# A nanobody against arsenate reductase, mutation by mutation

Our target is an arsenate reductase from Actinomycetes, or possibly one domain of it. The site consists of a helix, a short strand and the loops flanking that strand.

Here is the target: MSDLAWVPRSCTLPTRERPLRAAEWDALFSERLRSLSRPRPLHLRLDLAGGPGVQERVRDLAERESGCCSFFTFTTAPGPGLVGLNVSVDQAHEAVLEALAVRAAAAGEQR

And here is our starting binder, a nanobody: QVQLQESGGGLVQPGGSLRLSCAASGTIGKYSEMGWYRQAPGKERELVASIIGGLFTTYAESVEGRFTISRDNVKNTLYLQMNSLKPEDTAMYYCRDWSSNSWGQGTQVTVSS

Here is the predicted structure of the unmutated complex.
Amino acid sequence: MSDLAWVPRSCTLPTRERPLRAAEWDALFSERLRSLSRPRPLHLRLDLAGGPGVQERVRDLAERESGCCSFFTFTTAPGPGLVGLNVSVDQAHEAVLEALAVRAAAAGEQR
Amino acid sequence: QVQLQESGGGLVQPGGSLRLSCAASGTIGKYSEMGWYRQAPGKERELVASIIGGLFTTYAESVEGRFTISRDNVKNTLYLQMNSLKPEDTAMYYCRDWSSNSWGQGTQVTVSS
């Protein structure tokens, strides 16, 4: 599945857990993604629709992701009705960031 | 390899409109990032608009509300609709596909009375 293509060898998430983690991100994106942009080559910005518990859900997922894929740096920023998610990588992982952007767009454009 | 060719530039009066096209030869992913950049004489190339997938667009503040980026994945073509053009929009406009790091050769837009 295309979801496995964006999980590089430097990520410590076990292979059997990868489809479950990808599904968590897909669910978040399909439910909440409102805006997706790349303000800098190694930086993505996602704006997610806010709501009760959403910031905590995003923070938890981001922390678990960076815990196994340490090349990701996530920060969250609250905004009016939105949860901002900033994702950064080092230069060696630019292709991984592109794969994440593609996956987010694919999930966010589906119902 | 992806090759990009821009068209649709020209001379237009202030307040006028132009539609730029960028035809791609080769495979471009449906959800990849593509964009329009511009470079005026003596200035650095700057982002004008980008699109990730078919729906997630970003615009420079100087063009927001006046320009619209879109793409047609069937025709493998990226568009930039430019309305309410101003002299400061005068520049060479370039198409880019992020994943292949391909650039077109550019199309000149000149806004002058």
């Amino acid at each position: 599945m295309s979801d496995l293509a964006w999980v590089p060898r430097s990520c410590t998430l076990p292979t059997r857990e990868r489809p479950l983690r990808a599904a968590e991100w897909d669910a978040l994106f399909s439910e909440r993604l409102r805006s997706l942009s790349r303000p800098r080559p190694l930086h993505l910005r996602l704006d997610l629709a806010g709501g009760p518990g959403v910031q905590e859900r995003v923070r938890d997922l981001a922390e678990r992701e960076s815990g196994c894929c340490s090349f990701f740096t996530f920060t969250t920023a609250p905004g009016p009705g939105l949860v901002g998610l900033n994702v950064s990588v080092d230069q060696a992982h630019e292709a991984v960031l592109e794969a994440l952007a593609v996956r987010a767009a694919a999930a966010g454009e589906q119902r | 390899q992806v090759q990009l060719q821009e068209s649709g530039g020209g001379l237009v009066q202030p307040g006028g409109s132009l539609r730029l096209s960028c035809a791609a030869s080769g495979t471009i992913g449906k959800y990849s990032e593509m964009g329009w950049y511009r470079q005026a004489p003596g200035k650095e190339r700057e982002l004008v608009a980008s699109i990730i997938g078919g729906l997630f667009t970003t615009y420079a503040e100087s063009v927001e509300g006046r320009f619209t980026i879109s793409r047609d994945n069937v025709k493998n073509t990226l568009y930039l609709q430019m309305n309410s053009l101003k002299p400061e929009d005068t520049a060479m406009y370039y198409c880019r596909d992020w994943s292949s790091n391909s650039w077109g050769q550019g199309t000149q837009v000149t806004v002058s009375s």

Residues are numbered sequentially along each chain, without an antibody numbering scheme. Every effect comes from comparing predicted interfaces, so structures and outcomes alike are computed rather than measured.

## Serine at 54, arginine at 55

If we put serine in place of Gly54 and arginine in place of Leu55, the starting design is predicted to be outperformed. Both positions lie in the binder's CDR2 loop and already hydrogen-bond through their backbones to target Glu109, on the helix. Serine adds a side-chain bond to that glutamate, while arginine reaches the backbone of target Gly108. Extra donors plausibly suit this acidic spot, though either mutation could be responsible. This variant becomes the current lead.

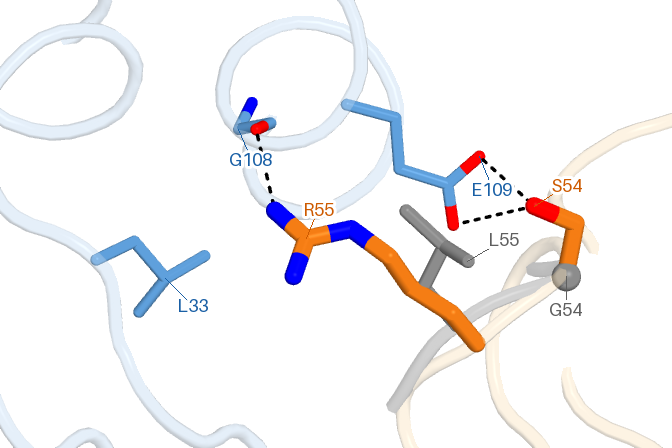
Serine in place of Gly54 and arginine in place of Leu55, with old side chains gray, new ones orange, and target Leu33, Gly108 and Glu109 blue. Each close-up shows one of several predicted models, with close polar atoms joined by dashes; a bond that most other predictions lack is treated as absent in the text.

## Lysine at 55, tyrosine at 96

Lysine in place of Arg55, with tyrosine in place of Arg96, yields a binder expected to grip far less firmly. Lysine bonds to target Glu109 but gives up Gly108. In CDR3, Arg96 only grazes target Glu94, and tyrosine finds no lasting contact. Removing a positive charge near that glutamate may matter.

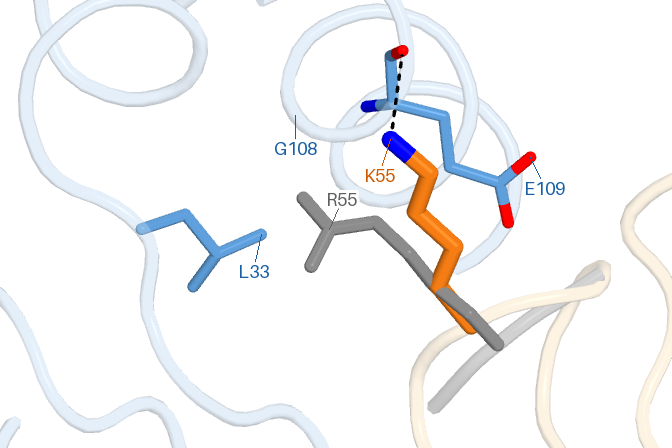
Lysine in place of Arg55, beside target Leu33, Gly108 and Glu109.

## Proline at 53, valine at 56

As I read the predictions, proline in place of Gly53 with valine in place of Phe56 is a large loss for binding. The phenylalanine spans the site, from target Leu33, Ser35 and Leu36 to Ala105 and Glu109. The variant cannot be placed reliably, so I can only suggest that valine is too short or that proline distorts CDR2.

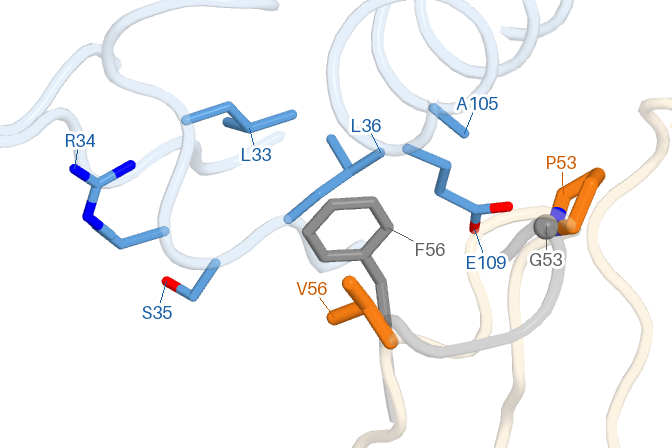
Proline in place of Gly53 and valine in place of Phe56, laid onto the earlier design's pose near target Leu33, Leu36 and Ala105.

## Tyrosine at 52, histidine at 55

With tyrosine in place of Ile52 and histidine in place of Arg55, predicted affinity drops sharply. Ile52 rests against target Leu36, Ser37 and Ala101. Tyrosine trades Ser37 for a hydrogen bond to target Arg38, histidine loses target Gly108, and the binder's Ser54 loses its side-chain bond. Perhaps the larger ring at 52 unsettles the loop.

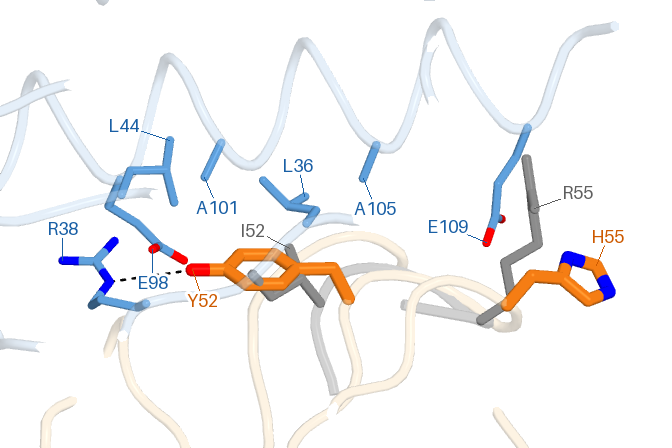
Tyrosine in place of Ile52 and histidine in place of Arg55, with target Leu36, Arg38, Ala101 and Glu109.

## Arginine at 54, glycine at 99

As long as it carries arginine in place of Ser54 and glycine in place of Ser99, the binder is expected to underperform the current lead. Arginine makes a salt bridge with target Glu109, but glycine surrenders the hydrogen bond and packing that Ser99, in CDR3, offers target Glu98. The new charge pair apparently does not cover the cost.

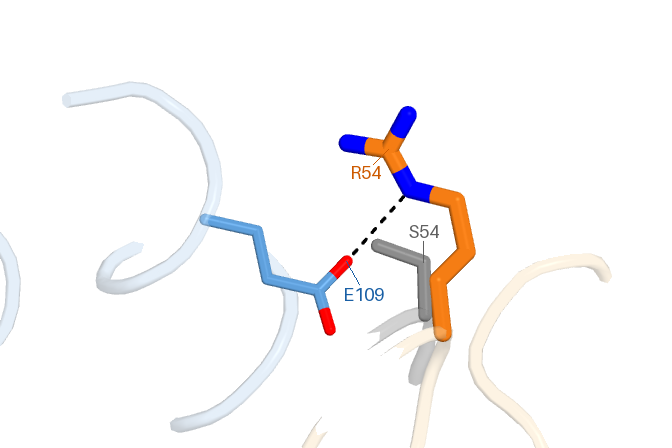
Arginine in place of Ser54, next to target Glu109.

## Aspartate at 54, arginine at 99

Aspartate in place of Ser54, with arginine in place of Ser99, probably impairs binding severely, going by the prediction. Both serines hydrogen-bond to target glutamates, and no dependable arrangement emerges for the variant. Repulsion between the aspartate and target Glu109 is one possible cause.

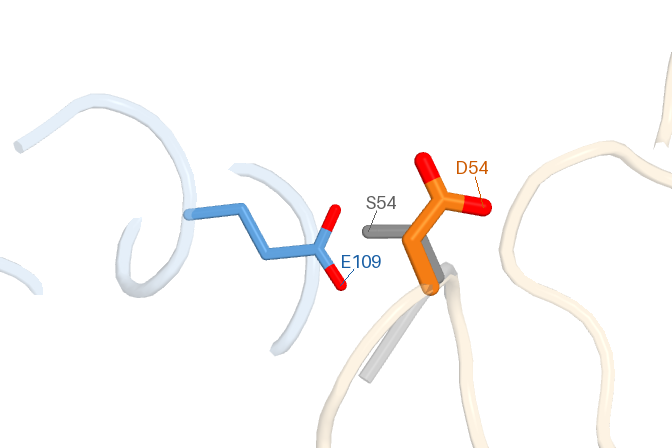
Aspartate in place of Ser54, with target Glu109.

## Aspartate at 31, histidine at 33

If we put aspartate in place of Tyr31 and histidine in place of Glu33, the current lead remains the better predicted binder by far. Tyr31, in CDR1, lies along the target helix over Val102, Ala105, Ala106 and Glu109. Aspartate abandons that packing and brings a negative charge near Glu109. Histidine bonds to target Glu98 but forfeits the salt bridge to target Arg38, so both mutations may contribute.

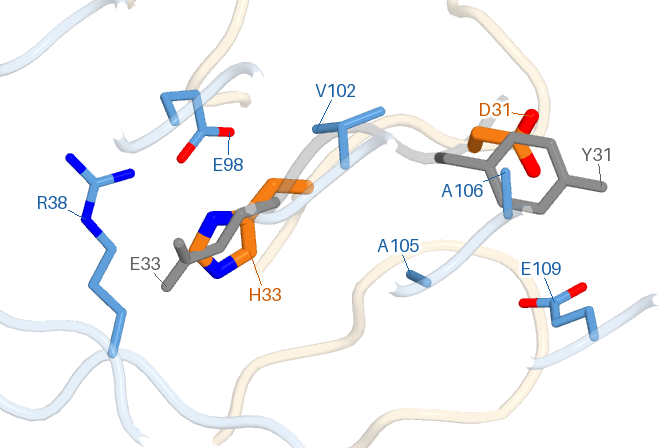
Aspartate in place of Tyr31 and histidine in place of Glu33, with target Arg38, Glu98, Val102 and Glu109.

## Leucine at 34, threonine at 54

Leucine in place of Met34 and threonine in place of Ser54 yield a binder modelled to grip more firmly. Threonine keeps serine's hydrogen bonds to target Glu109 and also nestles against it, presumably through its extra methyl group. Neither residue at 34 makes steady contact with the target, though an indirect effect is possible. We carry both mutations forward in the current lead.

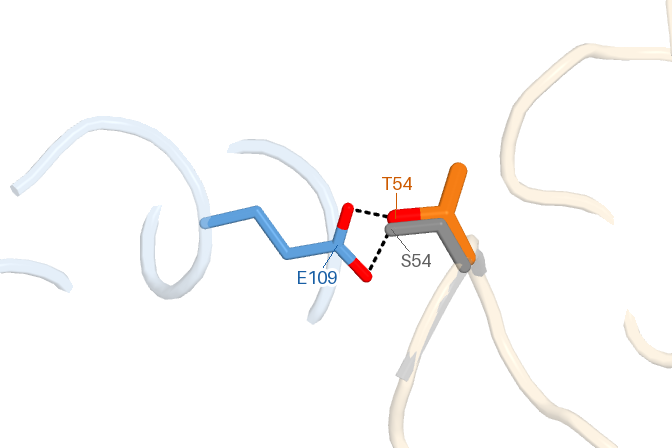
Threonine in place of Ser54, beside target Glu109.

## Valine at 52, serine at 54

The way I see it, valine in place of Ile52 with serine in place of Thr54 is a heavy loss for predicted binding. On the target, valine keeps Leu36 and gains Ala105 but lets go of Ser37 and Ala101, while serine loses the packing against Glu109. Each side chain is one carbon smaller, which may loosen the fit.

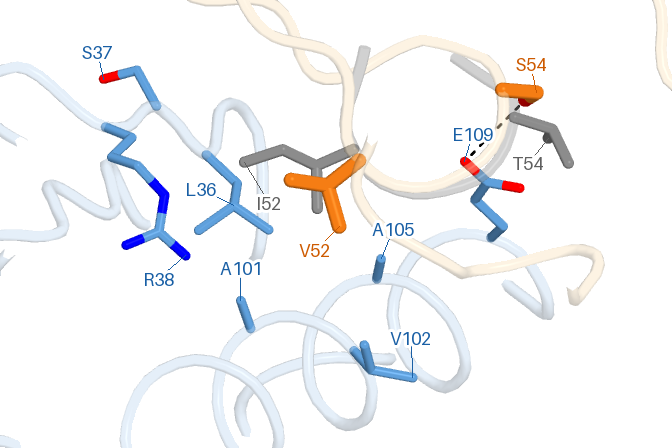
Valine in place of Ile52 and serine in place of Thr54, with target Leu36, Ser37, Ala101 and Glu109.

## Threonine at 32, leucine at 52

For threonine in place of Ser32 and leucine in place of Ile52, predicted affinity falls steeply. Position 32 only skims the target either way. Leucine exchanges target Ser37 for Ala105, and the binder's Trp98 slips off target Pro41 and Glu94. Since leucine and isoleucine are the same size, I suspect that branching matters here.

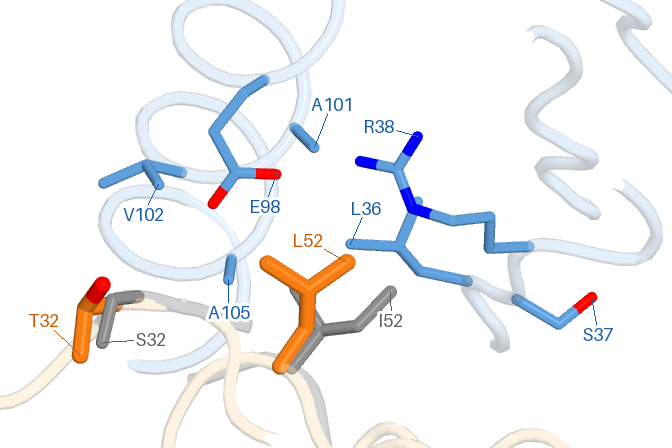
Threonine in place of Ser32 and leucine in place of Ile52, with target Leu36, Ser37, Glu98 and Ala105.

## Histidine at 54, lysine at 55

With histidine in place of Thr54 and lysine in place of Arg55 included, the binder is expected to track the current lead closely. Histidine still hydrogen-bonds to target Glu109 and lysine still lies against it, which may suffice even without threonine's packing or the bond to target Gly108. We keep Thr54 and Arg55.

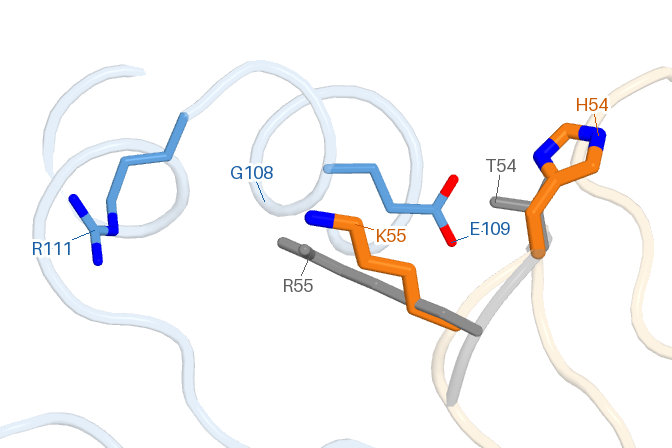
Histidine in place of Thr54 and lysine in place of Arg55, near target Gly108, Glu109 and Arg111.

## Glutamine at 31, asparagine at 98

Glutamine in place of Tyr31, with asparagine in place of Trp98, is predicted to impair binding greatly. The tyrosine covers the helix, and the tryptophan covers target Arg38, Pro41, Glu94 and Glu98. Small amides probably cannot replace those broad rings, but the variant gives no trustworthy complex to inspect.

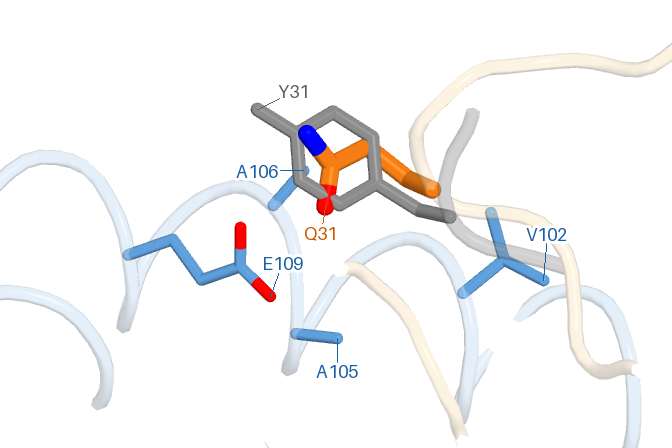
Glutamine in place of Tyr31, with target Val102, Ala105, Ala106 and Glu109.

## Isoleucine at 31, tyrosine at 58

If we adopt isoleucine in place of Tyr31 and tyrosine in place of Thr58, the current lead is predicted to stay far ahead. Isoleucine retains the helix's hydrophobic patch but misses target Glu109, and the binder's Glu33 and Arg55 each lose a backbone bond. Tyrosine meets target Ser37 and Pro39, whereas threonine hardly reaches the strand, yet this seems insufficient compensation.

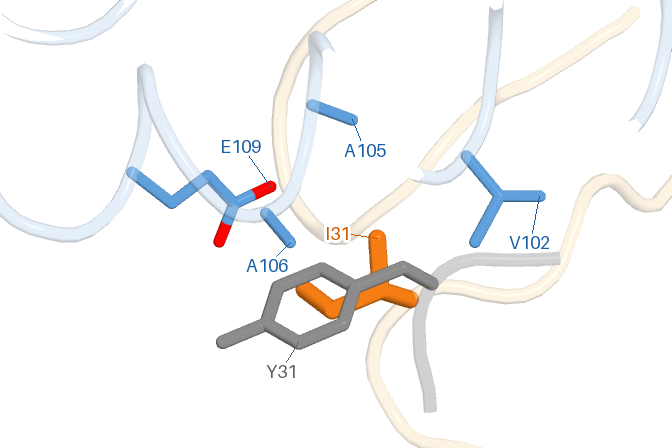
Isoleucine in place of Tyr31, with target Val102, Ala105, Ala106 and Glu109.

## Tyrosine at 56, phenylalanine at 98

Tyrosine in place of Phe56 and phenylalanine in place of Trp98 yield a binder predicted to grip about as firmly. Tyrosine preserves the old ring's contacts. Phenylalanine holds target Arg38 and Glu98 but releases Pro41 and Glu94, perhaps offset by a new salt bridge from the binder's Arg96 to Glu94. The current lead stands.

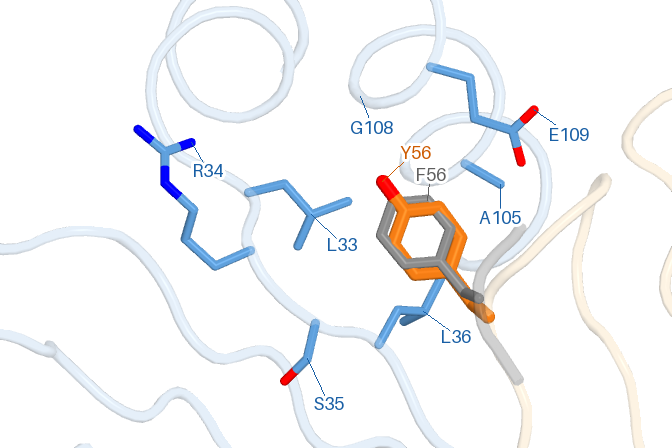
Tyrosine in place of Phe56, among target Leu33, Ser35, Leu36, Ala105 and Glu109.

## Proline at 32, asparagine at 99

I read proline in place of Ser32 with asparagine in place of Ser99 as a major loss for computed binding. In the current lead, Ser32 merely brushes the helix, while Ser99 bonds to target Glu98. Proline could strain CDR1, or asparagine could disrupt that bond, but the variant's placement is too uncertain to tell.

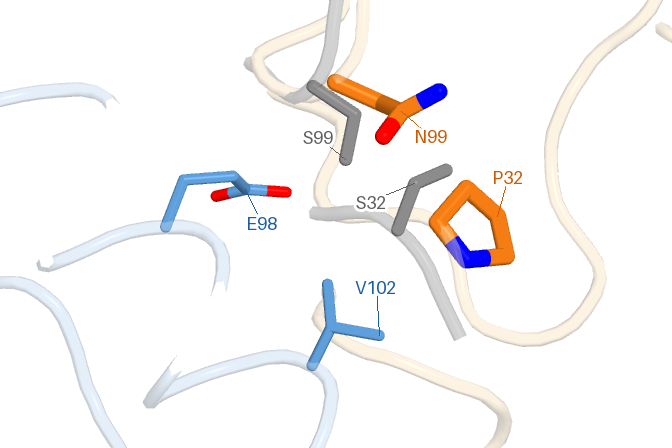
Proline in place of Ser32 and asparagine in place of Ser99, with target Glu98 and Val102.

## Arginine at 58 and 99

With arginine in place of both Thr58 and Ser99, predicted affinity goes down a long way. Arg58 gains contact with target Ser37 and Pro39, but Arg99 scarcely meets target Glu98 despite their opposite charges, and serine's hydrogen bond disappears. Arginine may be too long for that space.

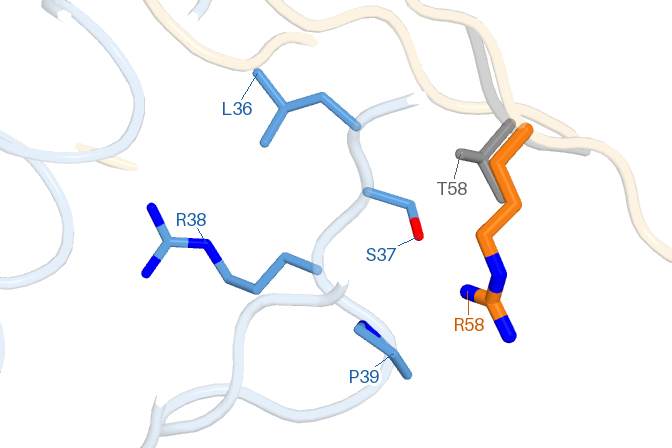
Arginine in place of Thr58, beside target Leu36, Ser37, Arg38 and Pro39.

## What this target wants

The best design overall carries leucine in place of Met34, threonine in place of Gly54 and arginine in place of Leu55. It is predicted to bind far better than the start, with a confidently modelled interface.

Here is its sequence: QVQLQESGGGLVQPGGSLRLSCAASGTIGKYSELGWYRQAPGKERELVASIIGTRFTTYAESVEGRFTISRDNVKNTLYLQMNSLKPEDTAMYYCRDWSSNSWGQGTQVTVSS

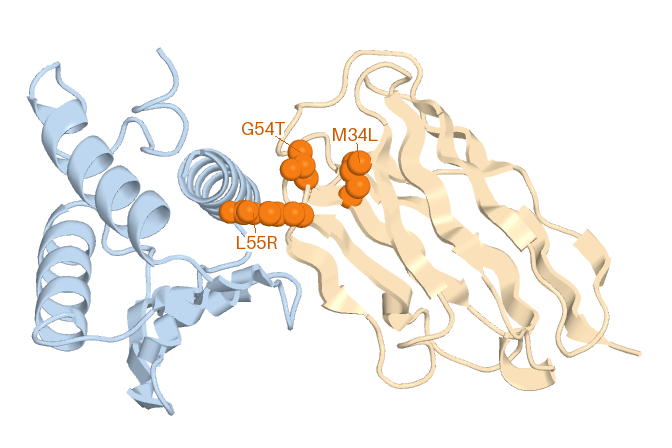
The whole final complex, with the target pale blue, the binder pale orange, and side chains that differ from the start as orange spheres.

Because the mutations come in pairs, advice on any single position is an inference. The predictions favor aromatic coverage from the binder: Tyr31 along the helix, phenylalanine or tyrosine at 56 between helix and strand, and tryptophan or phenylalanine at 98 against target Arg38. They also favor isoleucine at 52 over valine, leucine or tyrosine.

Around that packing, they favor the binder's Glu33 paired with target Arg38, and its Ser99 bonded to target Glu98. Facing target Glu109, they favor a neutral hydrogen-bond donor such as threonine at 54, with a long, positive side chain at 55. They argue against acids at 31 or 54, non-aromatic replacements for the rings, proline at 32 or 53, and giving up Ser99 or, more tentatively, Arg96.